Biochemist: What surface does the nanobody cover on this target, a DUF397 domain-containing protein from Amycolatopsis?

Structural biologist: Mainly helices, with an adjoining loop and some strand residues. None of these nanobodies has been made or assayed, so structures and outcomes alike are predictions.

Biochemist: The target sequence is MTTSPPRFADHEFRKAARSEPKQNCVRVARRDGWVEVRDDKLQGRPEYATRALRLTEADFDDYQMAVREGRQQVGHSLETVRRDSDGMYVFRHRDVPSIELEFTFDEVNAFLDGVVKGEFDLSAYAAA

The starting nanobody is EVQLVESGGGLVQAGGSLRLSCVASGIDVGINLLAWYRQPPGNERDWVATILNDYTNYADSVKGRFTVSRDNAKNTLYLQMNSLEPEDTATYYCWDYFTNIWGQGTLVTVSS

Here is the predicted structure of the unmutated complex.
């Protein structure tokens, strides 16, 4: 594993199959021990790449296992919490909390559907 | 405000069946990530089952005996428990992933 995340090309980012073609969504790329999470709503803006979450593949897969087993989000590097004030869902890295991505419920539901179906597993990227 | 209310617990003999209900308000059981947990007396809460959209998953100890389902018109999550054993004795909770809201629980006691 490299000591820093690779630069991901746009075509390496996947979205869940449940997302409608025109719907903004959570985007995930993974390679070389790293995962990057981006927000489609920021495409075409400098924030698309700079407001991205970066974590190890091991930490991302631990998050995915927790989702599949209905485990509470205690101690995970990737935090996904609902903000009561507006009902938006905030994604952030525990160690870099100054970077937050905000998603609607529909965007998160589609992303989690992809998680439980293995659409963001390493094998899904290798097969492509 | 999110609320989850479990019911359907009770005393049952080993080999018997029960169906638990979890009535939700403030969330939509049809599209939320929901789970059943149980807490045996004197122990920590253990995961039982998860449901999201058309996905379900179960703890190994209950596979083939328990089935999670829902009725979207009633906004209700169900846990059908068959072939119950004394080891299934616990307070059963429903839980919403994103809000981290728990119900108050319903006690199931399985006698030998």
């Amino acid at each position: 594993m490299t000591t820093s995340p690779p630069r991901f090309a746009d075509h390496e980012f996947r979205k869940a199959a449940r997302s409608e073609p025109k719907q903004n969504c959570v985007r995930v790329a993974r390679r070389d021990g790293w995962v990057e999470v981006r927000d489609d709503k920021l495409q075409g803006r400098p924030e698309y790449a700079t407001r991205a979450l970066r974590l190890t593949e091991a930490d991302f897969d631990d998050y995915q296992m927790a989702v599949r087993e209905g485990r509470q989000q205690v101690g995970h590097s990737l935090e996904t919490v609902r903000r009561d004030s507006d009902g938006m869902y905030v994604f952030r890295h525990r160690d870099v909390p100054s970077i937050e991505l905000e998603f609607t419920f529909d965007e998160v539901n589609a992303f989690l559907d992809g998680v439980v179906k293995g659409e963001f597993d390493l094998s899904a990227y290798a097969a492509a | 405000e999110v609320q989850l209310v479990e019911s359907g617990g009770g005393l049952v003999q080993a080999g018997g069946s029960l169906r638990l209900s979890c009535v939700a308000s403030g969330i939509d059981v049809g599209i939320n990530l929901l789970a059943w947990y149980r807490q045996p007396p004197g122990n920590e809460r253990d995961w039982v089952a998860t449901i999201l959209n058309d996905y379900t998953n179960y703890a190994d100890s209950v596979k083939g005996r328990f089935t999670v389902s829902r009725d979207n018109a009633k906004n209700t999550l169900y846990l059908q428990m068959n072939s119950l054993e004394p080891e299934d004795t616990a307070t059963y909770y429903c839980w919403d992933y994103f809000t981290n809201i728990w119900g108050q629980g319903t006690l199931v006691t399985v006698s030998s």

Structural biologist: Numbering runs sequentially along each chain, without an antibody scheme. Mutations are always in the nanobody, and each variant is compared with the parent, the best design so far.

Biochemist: How does Asn57→Gln in CDR2 fare, together with Thr99→Ser in CDR3?

Structural biologist: It comes out behind in the prediction. Asn57 hydrogen-bonds to the backbone of target Arg68, whereas the longer glutamine only grazes that residue. Ser99 loses threonine's faint contact with target Arg82.

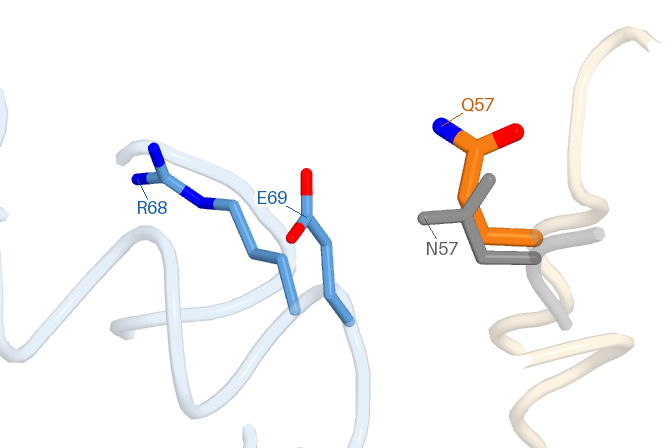
Asn57→Gln near target Arg68 and Glu69, with the old side chain gray, the new one orange and target residues blue. In every panel, a dashed line is a polar contact in that particular model; some don't hold up in repeat predictions, and the text doesn't count them.

Biochemist: What about Leu33→Ile in CDR1, with Tyr97→Val in CDR3?

Structural biologist: The prediction puts that far behind. Tyr97 lies against target Val67, Gln73 and Leu112 and hydrogen-bonds to Gln73; the short valine reaches only Gly70. Ile33 sits more firmly on target Val67, apparently too little compensation.

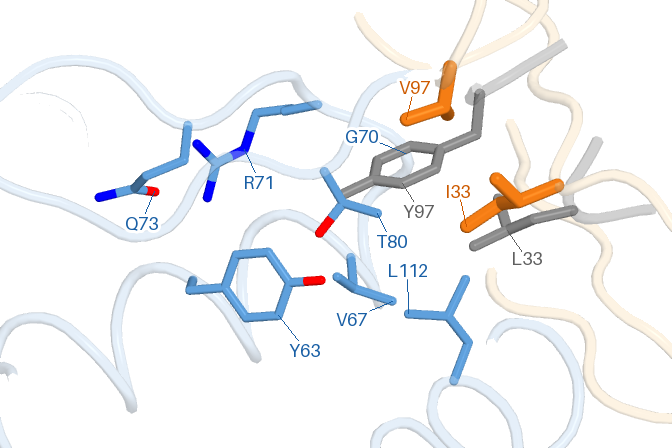
Tyr97→Val and Leu33→Ile with target Val67, Gly70, Gln73 and Leu112.

Biochemist: And Leu33→Tyr with Phe98→Leu, also in CDR3?

Structural biologist: This variant comes out ahead in the prediction and becomes the parent. Leu33 only brushes the target, while Tyr33 rests on Val67 and hydrogen-bonds to the backbone of Val67 and Gly70, though the nanobody's Thr50 loses its bond to Gly70. Leu98 keeps phenylalanine's contacts with target Tyr89, Val108 and Leu112, trading Thr80 for Phe105. Either mutation could be responsible.

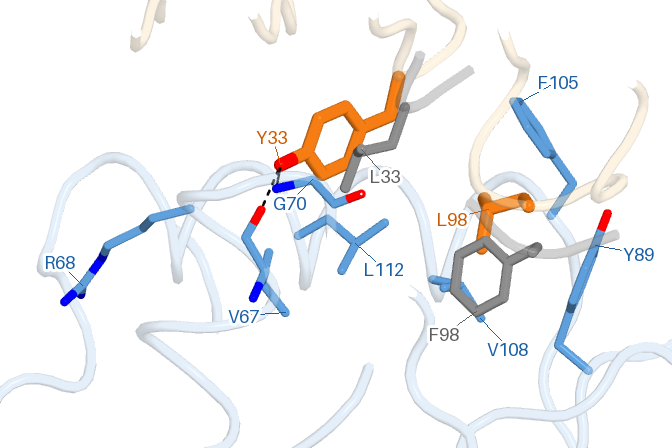
Phe98→Leu and Leu33→Tyr with target Val67, Gly70, Tyr89, Phe105 and Leu112.

Biochemist: What do Leu52→Phe and Asn53→Arg do in CDR2?

Structural biologist: Together they come out ahead in the prediction, and both are kept. Leu52 covers target Leu112 and Val116; the broader ring adds Asn109 and Asp113. Asn53 hydrogen-bonds to target Arg18 and Asp113, whereas Arg53 forms a salt bridge with Asp113 and a hydrogen bond with Asn109. It also lies against Arg18, a like charge that seems tolerable with the acid nearby.

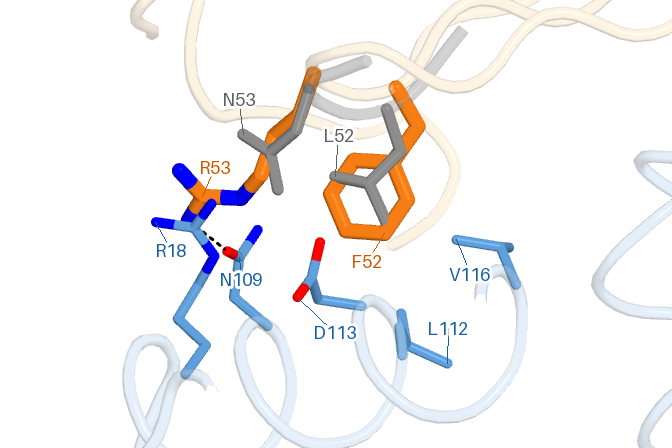
Leu52→Phe and Asn53→Arg with target Arg18, Asn109, Leu112, Asp113 and Val116.

Biochemist: How about Tyr97→Arg with Thr99→Leu?

Structural biologist: In the prediction this pair moves ahead, giving a new parent. Tyr97, by now resting on target Leu112, gives way to an arginine that lies on Val67 and hydrogen-bonds to the Arg71 backbone. Leu99 packs against target Arg82 and Phe105, where threonine had little contact. The nanobody's Leu98 also gains a backbone hydrogen bond to target Tyr89, so CDR3 may be better seated, although Ile31 in CDR1 slips off target Phe105.

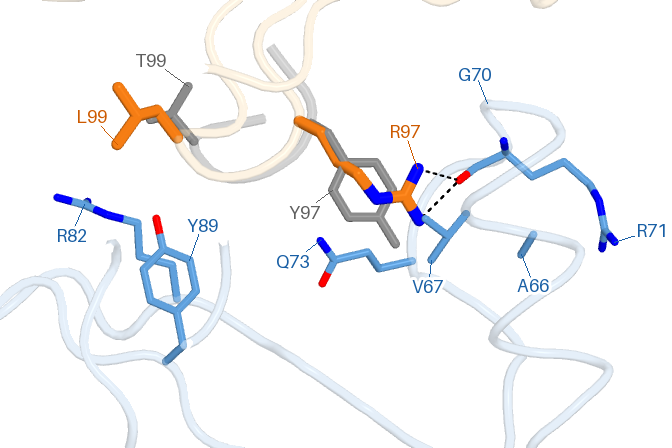
Tyr97→Arg and Thr99→Leu with target Val67, Arg71, Arg82 and Tyr89.

Biochemist: What happens with Phe52→Ile and Leu98→Ala?

Structural biologist: They come out far behind in the prediction. Ile52 gives up target Asn109 and Asp113. Ala98 still touches target Tyr89 and Phe105 but loses Val108, Asn109, Leu112 and the backbone bond. A lone methyl probably leaves this largely hydrophobic patch underfilled.

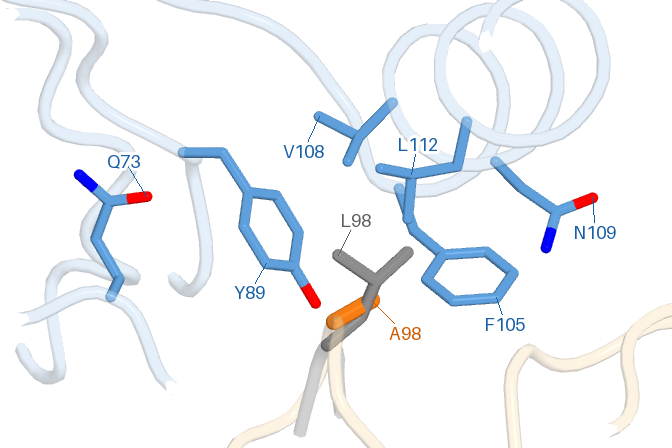
Leu98→Ala with target Tyr89, Phe105, Val108, Asn109 and Leu112.

Biochemist: And Ile31→Asn with Tyr33→Ile, both in CDR1?

Structural biologist: Behind the parent, in the prediction. Position 31 keeps its hydrogen bond to target Asn109, which uses the nanobody's backbone. Ile33 touches target Leu112 but has no hydroxyl to bond with Val67 and Gly70, the likelier cost.

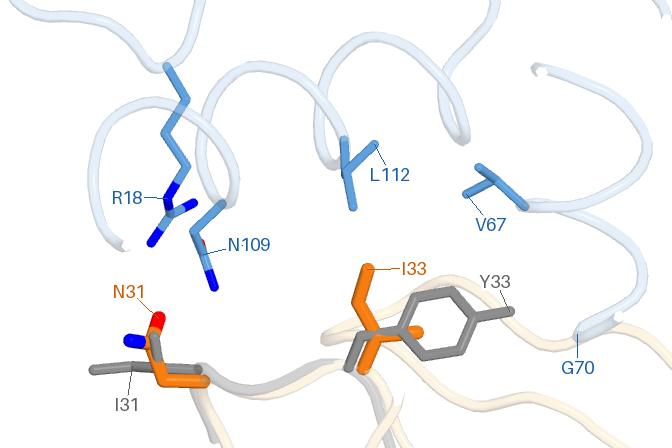
Tyr33→Ile and Ile31→Asn with target Val67, Gly70, Asn109 and Leu112.

Biochemist: What if Tyr33→Leu and Leu98→Phe restore the starting residues there?

Structural biologist: That variant comes out behind in the prediction. Phe98 makes the same contacts as leucine, but Leu33 loses tyrosine's hydrogen bonds and merely skims target Val67 and Leu112. This points toward position 33, though the nanobody's Leu99 also leaves target Phe105.

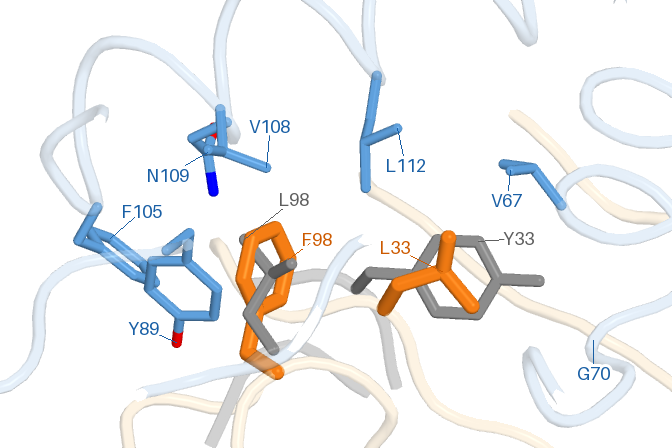
Leu98→Phe and Tyr33→Leu with target Val67, Gly70, Tyr89, Phe105 and Leu112.

Biochemist: Where does Tyr55→Gly in CDR2 land, combined with Leu99→Val?

Structural biologist: Far behind in the prediction, with no reliable binding arrangement. The parent's Tyr55 lies against target Arg68 and Val116 and hydrogen-bonds to the Arg68 backbone. Glycine has no side chain for that, and valine may be too short to reach target Arg82 and Phe105.

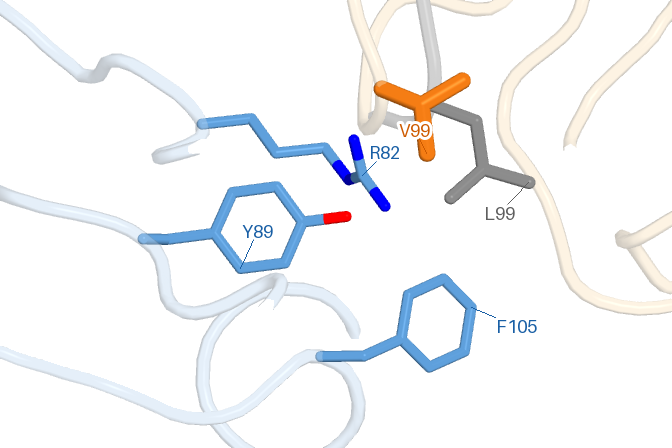
Leu99→Val with target Arg82, Tyr89 and Phe105.

Biochemist: What about Phe52→Asp and Leu98→Asn?

Structural biologist: These come out far behind in the prediction, and the nanobody's placement becomes uncertain. Both original side chains cover hydrophobic surface around target Leu112. Polar replacements would be costly to bury there, and Asp52 might also repel target Asp113.

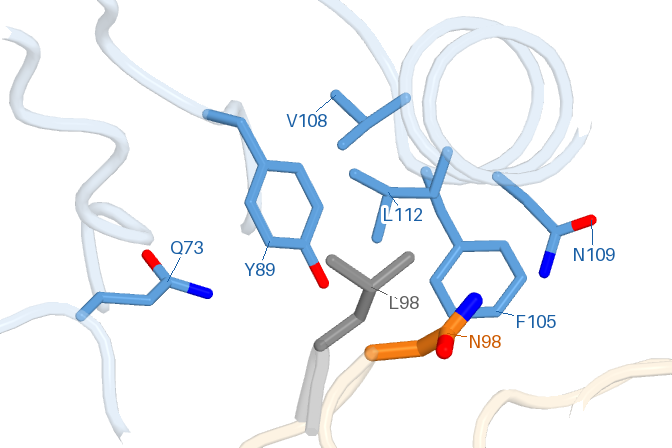
Leu98→Asn laid onto the parent's pose, with target Tyr89, Phe105, Val108 and Leu112.

Biochemist: And Asn32→Ser in CDR1, with Phe52→Ile?

Structural biologist: The prediction has it behind. Position 32 makes only glancing contact either way, while Ile52 retains just target Val116 from the ring's footprint. Since Ile52 fares much worse alongside Ala98, the alanine probably contributes to that larger drop.

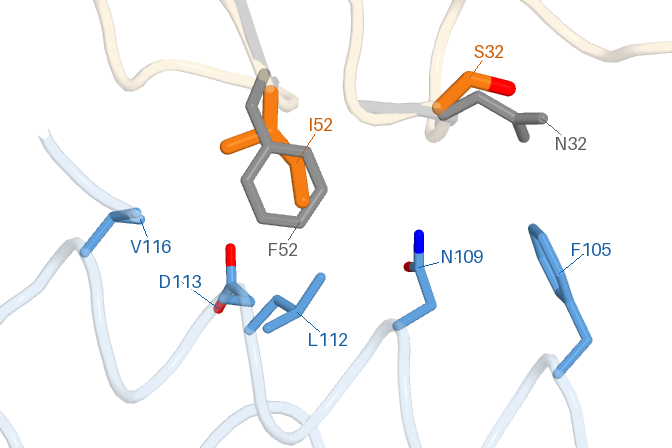
Phe52→Ile and Asn32→Ser with target Asn109, Leu112, Asp113 and Val116.

Biochemist: How does Phe52→Pro do with Trp95→Ser in CDR3?

Structural biologist: It falls far behind in the prediction, and no convincing complex emerges. Proline removes the aromatic ring from the target helix and may distort CDR2. Serine removes the indole that rests on target Gln72. Their effects cannot be separated.

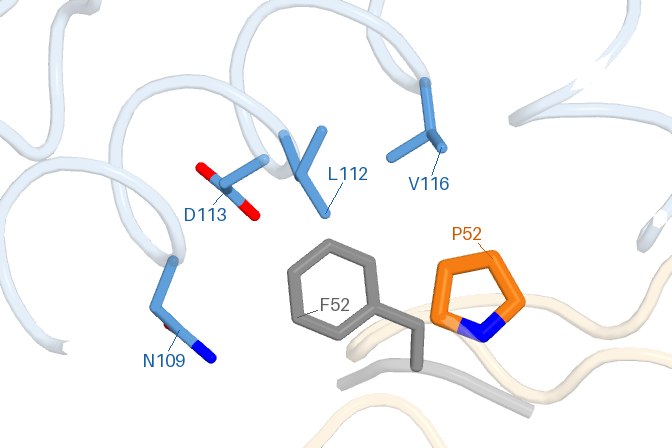
Phe52→Pro laid onto the parent's pose, with target Asn109, Leu112, Asp113 and Val116.

Biochemist: What of Phe52→Gln with Arg53→Tyr?

Structural biologist: That comes out far behind in the prediction. Gln52 hydrogen-bonds to target Asn109 and touches Leu112 and Asp113, but loses Val116. Tyr53 lies against target Arg18 and Asp113 without a salt bridge. The new hydrogen bonding apparently cannot replace the ring and the charge pair.

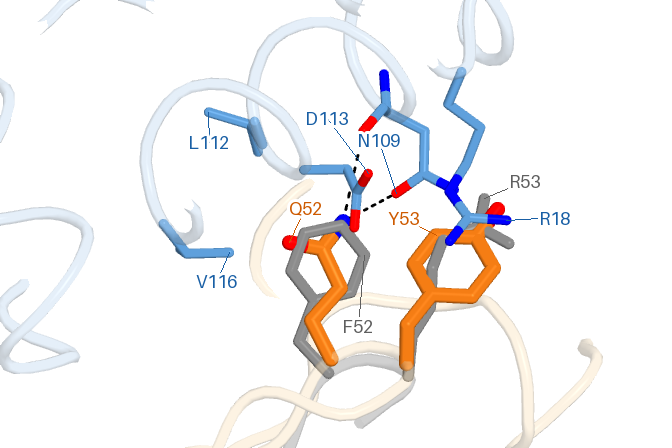
Phe52→Gln and Arg53→Tyr with target Arg18, Asn109, Leu112, Asp113 and Val116.

Biochemist: And Arg53→Asn with Arg97→Phe?

Structural biologist: The variant comes out behind in the prediction. Asn53 hydrogen-bonds to target Arg18 and Asp113, but the salt bridge is gone. Phe97 spreads over target Val67, Gly70 and Leu112, yet cannot bond to the Arg71 backbone. Either polar loss may outweigh the extra packing.

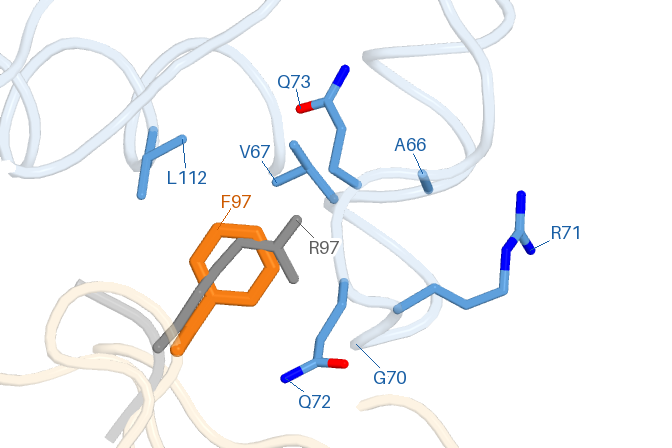
Arg97→Phe with target Val67, Gly70, Arg71 and Leu112.

Biochemist: Where do Tyr33→Leu and Arg97→Tyr leave things?

Structural biologist: Behind the parent in the prediction. Tyr97 packs much as Phe97 does, and both mutations give up hydrogen bonds to the backbone of the target stretch from Val67 to Arg71. The nanobody's Trp47 and Thr50 gain bonds to that stretch, seemingly without making up the difference.

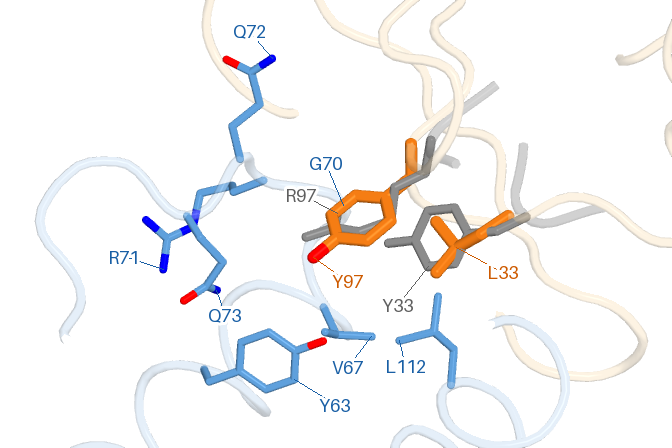
Arg97→Tyr and Tyr33→Leu with target Val67, Gly70, Arg71 and Leu112.

Biochemist: How about Tyr55→Gln and Asn57→Arg?

Structural biologist: The prediction places them far behind and finds no dependable way to dock the nanobody. Both original residues hydrogen-bond to the backbone of target Arg68, so that anchorage is probably disrupted. Arg57 might also bring a like charge near it.

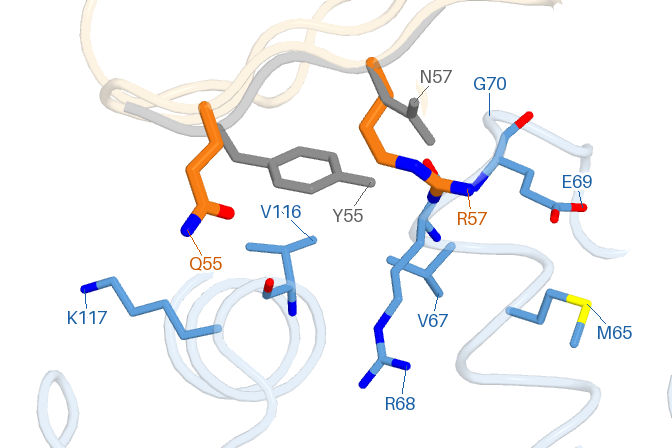
Tyr55→Gln and Asn57→Arg laid onto the parent's pose, with target Arg68, Glu69 and Val116.

Biochemist: What does Tyr55→His do with Leu98→Arg?

Structural biologist: It comes out far behind in the prediction. The smaller His55 ring keeps target Val116 but loses Arg68. Arg98 retains the backbone bond to target Tyr89 and contact with Phe105, but abandons Val108, Asn109 and Leu112 and puts a positive charge near Arg82. The nanobody's Arg97 loses its hold too.

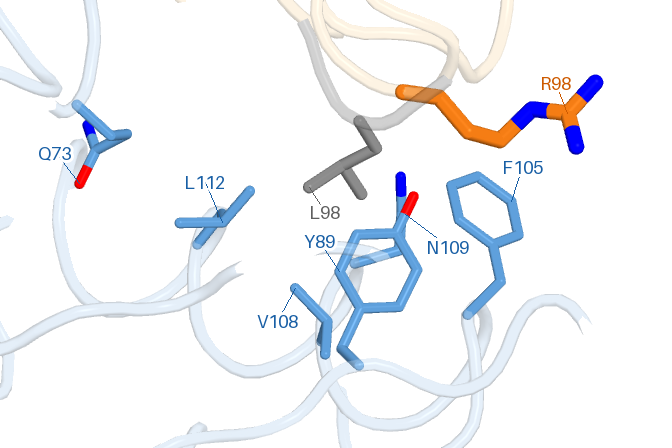
Leu98→Arg with target Tyr89, Phe105, Val108 and Leu112.

Biochemist: And Tyr55→His with Arg97→Pro?

Structural biologist: Also far behind in the prediction. His55 again misses target Arg68, and Pro97 only grazes target Gly70 and Arg71. The nanobody's Leu98 and Leu99 both leave target Phe105, suggesting that proline reshapes CDR3.

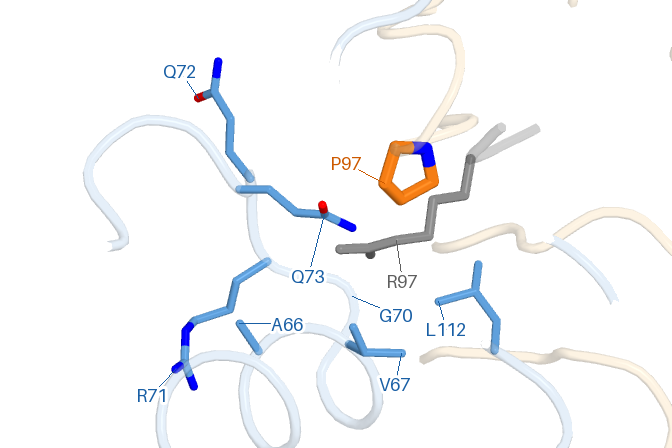
Arg97→Pro with target Val67, Gly70 and Arg71.

Biochemist: What about Thr50→Gln with Tyr55→Asp, both in CDR2?

Structural biologist: They come out far behind in the prediction, without a trustworthy model of the complex. Thr50 hardly meets target Gly70, though a longer glutamine could crowd it. Aspartate lacks the ring that spans target Arg68 and Val116, plausibly the greater loss.

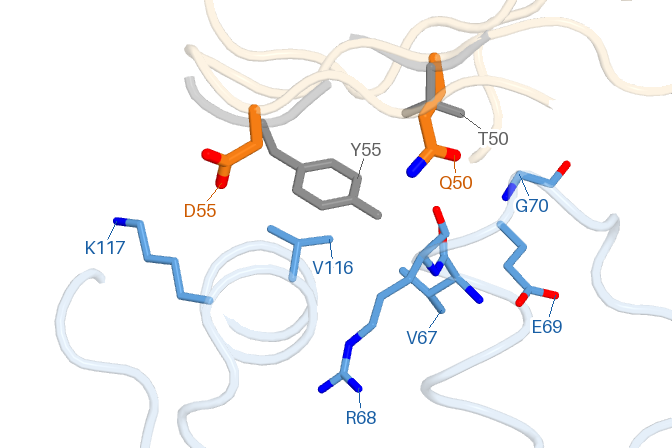
Tyr55→Asp and Thr50→Gln laid onto the parent's pose, with target Arg68, Gly70 and Val116.

Biochemist: Which design is best overall?

Structural biologist: The parent carrying Leu33→Tyr, Leu52→Phe, Asn53→Arg, Tyr97→Arg, Phe98→Leu and Thr99→Leu. It comes out far ahead of the start in the prediction, with a confidently modelled interface.

Its sequence is EVQLVESGGGLVQAGGSLRLSCVASGIDVGINYLAWYRQPPGNERDWVATIFRDYTNYADSVKGRFTVSRDNAKNTLYLQMNSLEPEDTATYYCWDRLLNIWGQGTLVTVSS

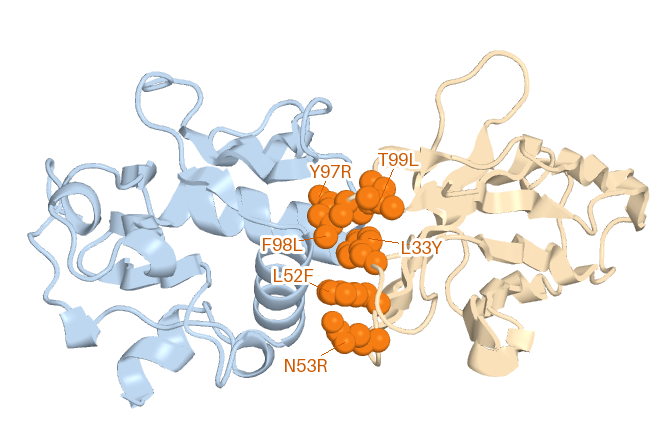
The whole final complex, target pale blue and nanobody pale orange, with side chains that differ from the start as orange spheres.

Biochemist: So what does this target want from a binder?

Structural biologist: Every variant pairs mutations, so individual roles are inferred. The predictions favor substantial hydrophobic side chains over the target surface from Phe105 to Val116 and neighboring Tyr89 and Arg82: Phe52, Leu98 and Leu99. Beside them, they favor a positive charge at nanobody position 53, paired with target Asp113.

They also favor hydrogen bonds to the target backbone from Val67 to Arg71, supplied by Tyr33, Tyr55, Asn57 and Arg97, along with the unchanged framework Tyr37. Tyr55 looks especially valuable, since every variant replacing it falls far behind.

The predictions argue against small or polar residues at nanobody positions 52 and 98, positive charge at 98, proline at 52 or 97, and giving up those hydrogen bonds to the target backbone for packing alone.